Scientist: The site on this anti-anti-sigma factor offers an exposed strand edge beside a helix, with greasy and charged side chains mixed together. How does a minibinder satisfy the backbone's hydrogen bonds while suiting both kinds of neighbour?

The target's sequence is MQPFFEIRIVDAPTRIVITLVGELDFPARVQATPSLALLAIAGRDLTFDMTFVTFMDAAGLRLLQSVRRQVLAGGGTVEARGIQPPVRRVLELTGTDVQFPLRTLHALPGA

The starting binder's sequence is NAALARVLNGDPTGPFRFDMGDPDVFVRVRPAPPDSADVDPDEVPVARRIILRYVPPEDADEAFEEFVQ

Here is the predicted structure of the unmutated complex.
Amino acid sequence: MQPFFEIRIVDAPTRIVITLVGELDFPARVQATPSLALLAIAGRDLTFDMTFVTFMDAAGLRLLQSVRRQVLAGGGTVEARGIQPPVRRVLELTGTDVQFPLRTLHALPGA
Amino acid sequence: NAALARVLNGDPTGPFRFDMGDPDVFVRVRPAPPDSADVDPDEVPVARRIILRYVPPEDADEAFEEFVQ
Repeated sequence: MQPFFEIRIVDAPTRIVITLVGELDFPARVQATPSLALLAIAGRDLTFDMTFVTFMDAAGLRLLQSVRRQVLAGGGTVEARGIQPPVRRVLELTGTDVQFPLRTLHALPGA
Repeated sequence: NAALARVLNGDPTGPFRFDMGDPDVFVRVRPAPPDSADVDPDEVPVARRIILRYVPPEDADEAFEEFVQ
């Protein structure tokens, strides 16, 4: 019983949410880069949902950075959520945490 | 892959399986859930949820049967 690498996308006119499931490593980068390059993301804001990512290395970071570059080139914004301690550690050690600002949970209106 | 691009950016519902060698790529496209917190309410009718799963060829037949569930 081995989980496969999976990407779950919520695709809406103004926003895209990309949920990554599994390890963000060299195989994930190789597998996902062509698929994500085919996705038309221009003009939208991107959220990476990292809730199900328990490991990331430099290759995984480069996958995230390549998607970020594509969104920024199209005029959109990039944020992340659900960053777990191992992934946060990599972002901090590489100085790239500022590239993936965390969405702060805010009080819902009416809550 | 033009067929994969059409599925990702078009309106086929799937599920689909693309033989990419190692790995195969499974794709399913559904309407986004109507109560999704990730979708502005006025965009719900057109929002989509896409699942991409990357499966080694030796596991692909059995894994695809599970994917279509």

Colleague: All structures and binding outcomes here are computed, not measured. Initially, the binder's third strand pairs with the target's Phe5, Ile7, Ile9 and Asp11. Its first helix rests on target Leu38, and a loop reaches target Pro13 and Thr14. Each step alters the best binder so far, the template.

Scientist: Take proline in place of Asp40, a binder loop residue that grazes target Thr14. What happens?

Colleague: That is expected to hurt. Proline only brushes target Thr14 and Arg15, the binder shifts, and its Arg48 loses a backbone hydrogen bond to target Asp11. The rigid ring may constrain the loop unfavorably.

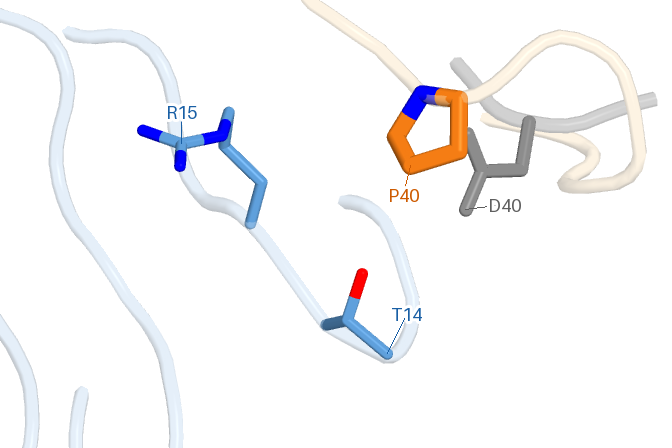
Proline in place of Asp40 near target Thr14 and Arg15, with the old side chain gray, the new one orange and target residues blue. Dashes in these pictures mark polar contacts in a single prediction; the text goes by what most predictions agree on, which may be fewer bonds.

Scientist: What about histidine in place of Asn9, with threonine in place of Ile50? Asn9, in the first helix, hydrogen-bonds to the backbone of target Leu38 and Ala40, while Ile50 pairs with target Ile9.

Colleague: Predicted binding is far weaker, and no reliable placement of the binder emerges. Two anchoring positions change together, so neither can be blamed alone.

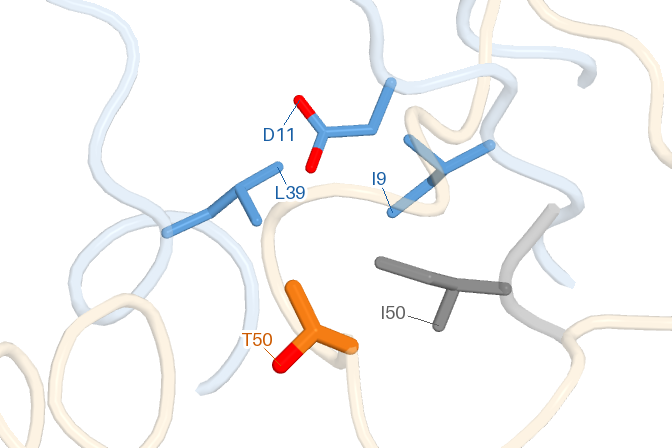
Threonine in place of Ile50, overlaid on the template's pose near target Ile9, Asp11 and Leu39.

Scientist: And arginine in place of Ile50 alone, at that backbone pairing with target Ile9?

Colleague: A large predicted loss, again without a dependable pose. Arginine could make the same backbone bonds, so the side chain probably matters: a long, charged group may fit poorly beside the target's hydrophobic Ile9.

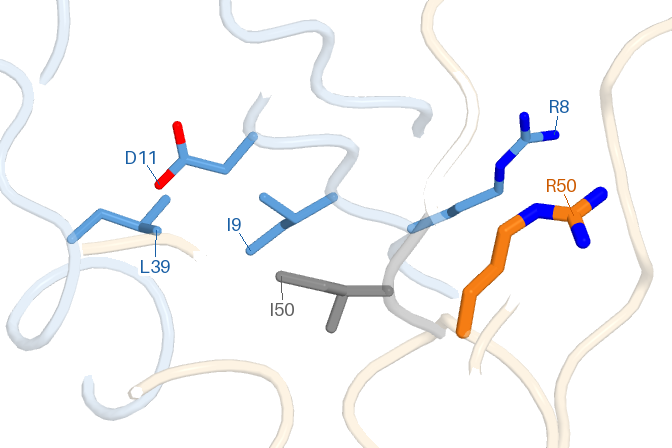
Arginine in place of Ile50, with target Arg8, Ile9, Asp11 and Leu39.

Scientist: Binder Pro23 sits in a loop against Gln31 of the target's helix. How does phenylalanine in place of Pro23 fare?

Colleague: The modelled interaction gets much stronger, and this becomes the template. Phenylalanine touches both Val30 and Gln31 of the target, and binder Leu8 now meets target Ser35. The broad ring plausibly covers more of the helix surface.

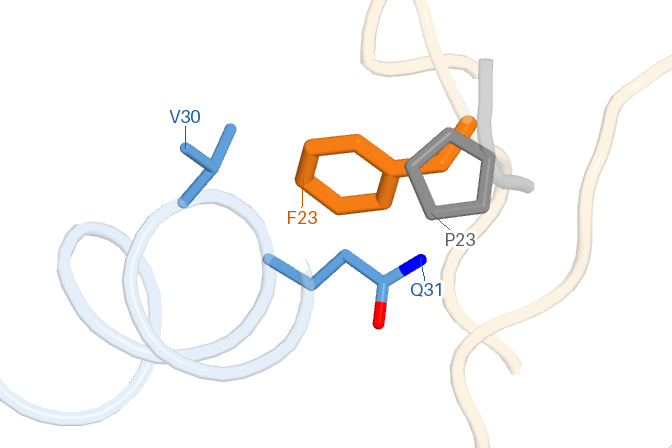
Phenylalanine in place of Pro23, beside target Val30 and Gln31.

Scientist: Then aspartate in place of Phe23, the ring lying on target Val30 and Gln31?

Colleague: It is predicted to be harmful. Aspartate hydrogen-bonds to Gln31 but gives up Val30, and binder Leu8 and Tyr54 stop packing against target Ser35. An exposed hydrogen bond, competing with water, probably cannot repay the lost nonpolar contact.

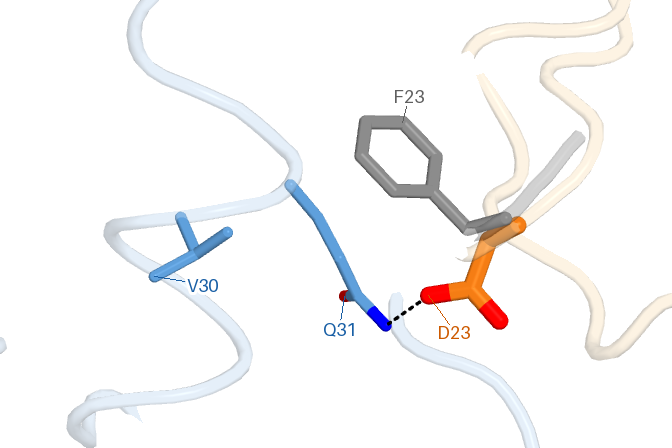
Aspartate in place of Phe23, beside target Val30 and Gln31.

Scientist: What of threonine in place of Ala32, in a binder loop just within reach of target Val10?

Colleague: Predicted binding is weaker. Threonine makes no lasting target contact, and binder Ile51 comes away from target Arg8. These small changes don't clearly explain the result.

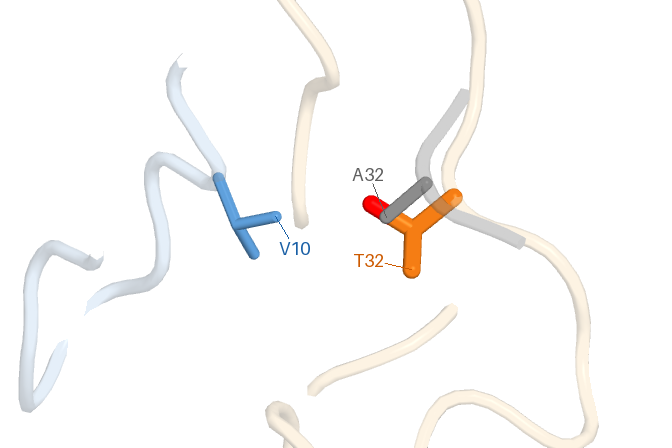
Threonine in place of Ala32, near target Val10.

Scientist: Consider aspartate in place of Ile50 and tryptophan in place of Leu52. In the template, these strand residues pair with and lie against target Ile9 and Ile7, respectively.

Colleague: That is expected to hurt badly, and the complex has no trustworthy arrangement. Charge beside Ile9 or bulk beside Ile7 could be responsible. Every polar replacement of Ile50 so far accompanies this result, though only arginine appears alone.

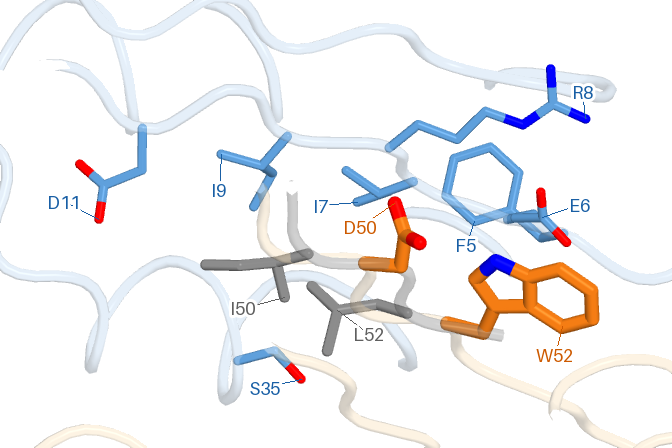
Aspartate in place of Ile50 and tryptophan in place of Leu52, overlaid on the template's pose along target Phe5 to Ile9, Asp11 and Ser35.

Scientist: How about phenylalanine in place of Leu8, with lysine in place of Arg53? Helical Leu8 touches target Ser35, while Arg53, on the strand, touches target Phe4 and forms a salt bridge with Glu6.

Colleague: The modelled interaction gets much weaker. Phenylalanine reaches target Ile9, Ser35, Leu36 and Leu39, but the binder moves and its Asn9 loses both hydrogen bonds. Lysine keeps Phe4 without the salt bridge. The ring may wedge the helix aside, although either substitution could contribute.

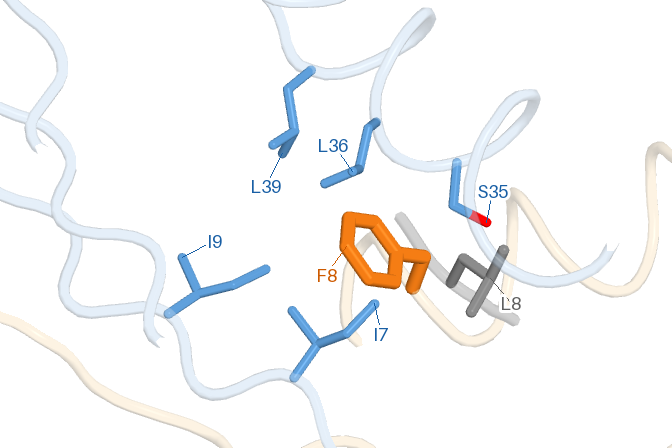
Phenylalanine in place of Leu8 near target Ile7, Ile9, Ser35, Leu36 and Leu39, with the old binder overlaid on the new pose.

Scientist: Binder Glu43, in a loop, rests on target Pro13 and Thr14 and hydrogen-bonds to Thr14's backbone and side chain. What does tyrosine in place of Glu43 do?

Colleague: It brings a predicted loss. Tyrosine finds no stable contact with the target. A compact carboxylate can accept several hydrogen bonds, an arrangement the phenol ring apparently cannot reproduce.

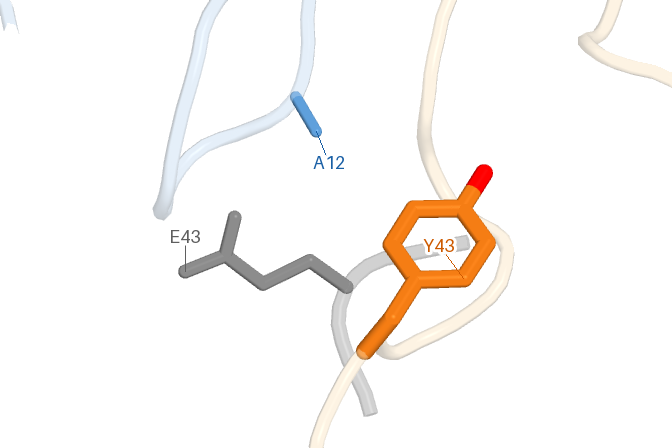
Tyrosine in place of Glu43 near target Ala12, with the old binder overlaid on the new pose.

Scientist: Suppose we put tyrosine in place of Pro15 and threonine in place of Ile51. Pro15, in the first strand, has no regular target contact; Ile51, in the third, touches target Glu6 and Arg8.

Colleague: The pair is predicted to be helpful, and both enter the template. Tyrosine stays off the target, and threonine retains only Glu6. Binder Met20 gains target Pro34 and binder Leu4 gains target Ser35, though binder Ile50 stops packing on target Ile9. Threonine suits strands and polar neighbours, but the contacts don't reveal which substitution helps.

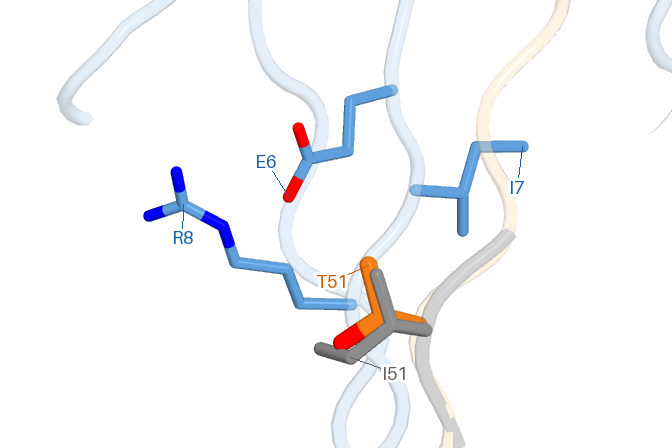
Threonine in place of Ile51, opposite target Glu6, Ile7 and Arg8.

Scientist: What about phenylalanine in place of Leu52 and tryptophan in place of Tyr54? Leu52 pairs with target Ile7. Tyr54 pairs with target Phe5, nestles among Phe5, Ile7, Gln31 and Ala32, and hydrogen-bonds to Ser35.

Colleague: Predicted binding is far weaker. The strand slips: phenylalanine takes over the pairing with Phe5, while tryptophan moves to target Phe26, Pro27 and Gln31. Binder Glu43 also loses its bond to target Thr14's backbone. Together, the larger rings may not fit the original alignment.

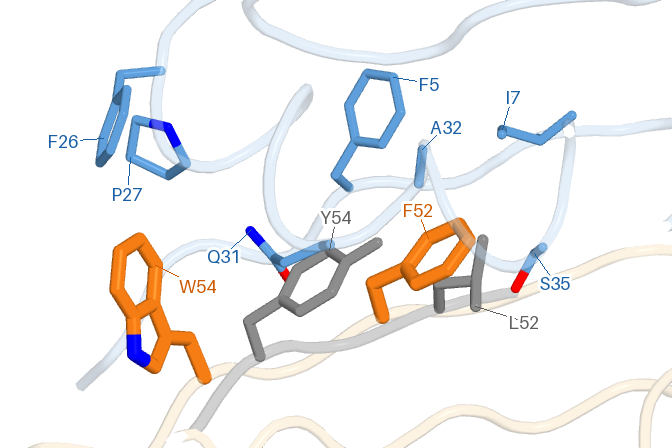
Phenylalanine in place of Leu52 and tryptophan in place of Tyr54 among target Phe5, Ile7, Phe26, Pro27, Gln31, Ala32 and Ser35, with the old binder overlaid on the new pose.

Scientist: And tyrosine in place of Leu4, with leucine in place of Phe23? Helical Leu4 lies on target Ser35 and Leu38, and Phe23 on target Gln31.

Colleague: A large predicted loss. Tyrosine keeps both contacts and adds a hydrogen bond to Ser35, but leucine only skims target Val30, and the binder shifts. That fits a preference for a ring at position 23, though tyrosine's bulk may also matter.

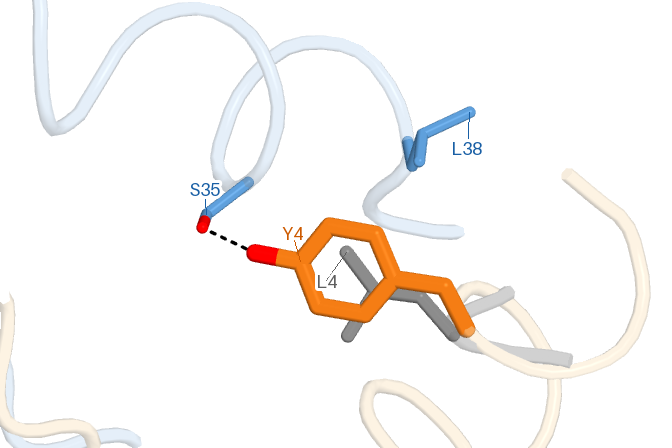
Tyrosine in place of Leu4, beside target Ser35 and Leu38.

Scientist: What follows from lysine in place of Ala47, the binder loop residue against target Ala12?

Colleague: The modelled interaction gets weaker. Lysine touches target Pro13 and makes a backbone hydrogen bond with Asp11, but binder Asp38 loses target Val17 and its salt bridge to Arg81. Accommodating the long chain seems to rearrange the loop.

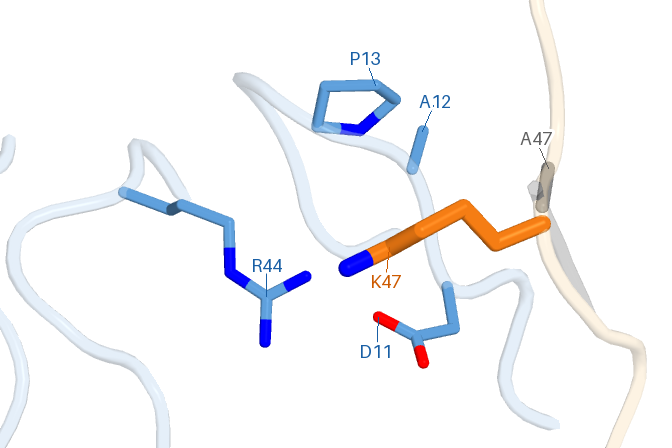
Lysine in place of Ala47, with target Asp11, Ala12, Pro13 and Arg44.

Scientist: Take leucine in place of Arg49 and valine in place of Ala63. Arg49, on the strand, scarcely reaches target Ile9; Ala63, in the second helix, touches target Phe4.

Colleague: They are predicted to be harmless but no improvement, so the template stays. Leucine rests on target Val10, and valine keeps Phe4. Both positions may be tolerant, or their effects may cancel.

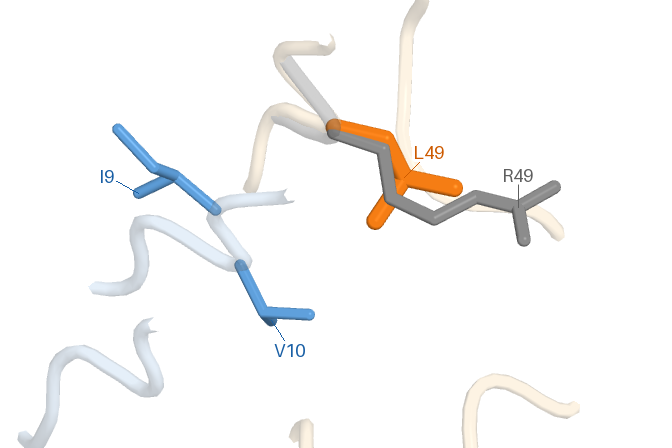
Leucine in place of Arg49, near target Ile9 and Val10.

Scientist: How about isoleucine in place of Leu4, which touches target Ser35 and Leu38, with glycine in place of Ala47, which touches target Ala12?

Colleague: That is expected to hurt. Isoleucine keeps only Leu38, and glycine merely brushes target Val10, Asp11 and Ala12. Isoleucine's different branching or the missing methyl group could loosen the fit.

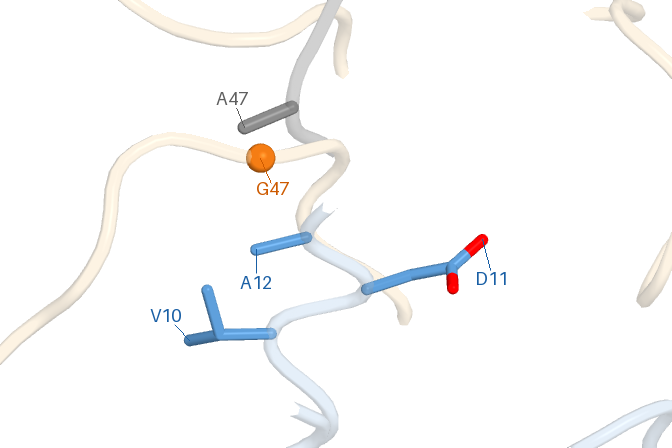
Glycine in place of Ala47, near target Val10, Asp11 and Ala12.

Scientist: And proline in place of Asp40, which grazes target Thr14, with glutamine in place of Arg48? That strand arginine holds target Asp11 through a backbone hydrogen bond and a salt bridge.

Colleague: Predicted binding is weaker. Glutamine preserves the backbone bond but cannot form the salt bridge, and proline hardly reaches target Arg81 and Arg103. Proline is already unfavorable alone in the starting binder, so the bridge's value remains uncertain.

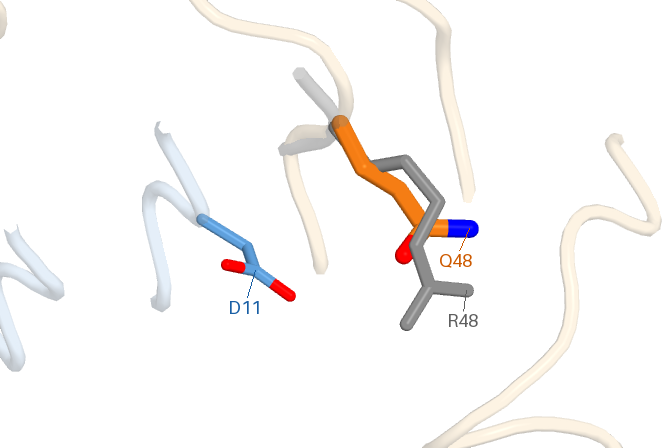
Glutamine in place of Arg48, opposite target Asp11.

Scientist: Which design is best overall?

Colleague: The template carrying Tyr15, Phe23 and Thr51, with a confidently modelled interface and far stronger predicted binding than the start.

Its sequence is NAALARVLNGDPTGYFRFDMGDFDVFVRVRPAPPDSADVDPDEVPVARRITLRYVPPEDADEAFEEFVQ

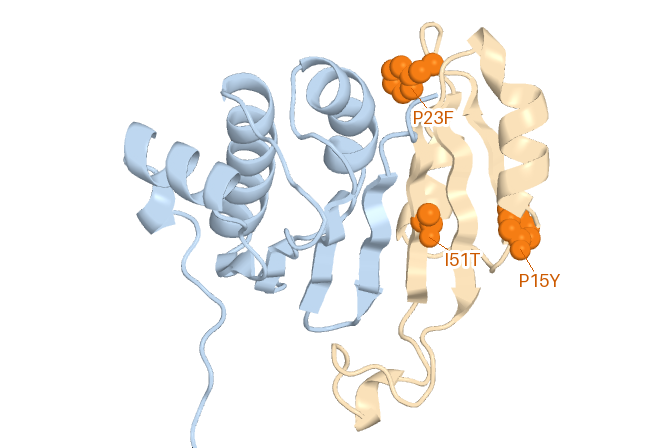
The final complex, with the target pale blue, the binder pale orange and side chains that differ from the start as orange spheres.

Scientist: So what does this target want from a binder?

Colleague: The predictions favor a strand kept aligned with the target's edge, with hydrophobic Ile50 and Leu52, and Tyr54 bonding to target Ser35. Binder Arg48 and Arg53 complement target Asp11 and Glu6, although neither salt bridge is tested alone.

Along the target's helix, they favor an aromatic ring at binder position 23, while leucines at 4 and 8 and the hydrogen-bonding Asn9 seem worth keeping. In the binder's loop, they favor Glu43 against target Thr14, small Ala47 against target Ala12, and Asp38 near target Arg81 and Arg103.

They disfavor charge at binder positions 23 and 50, proline at 40 and, less certainly, bigger rings at 8, 52 and 54. New contacts seem to offer little when they displace the existing ones.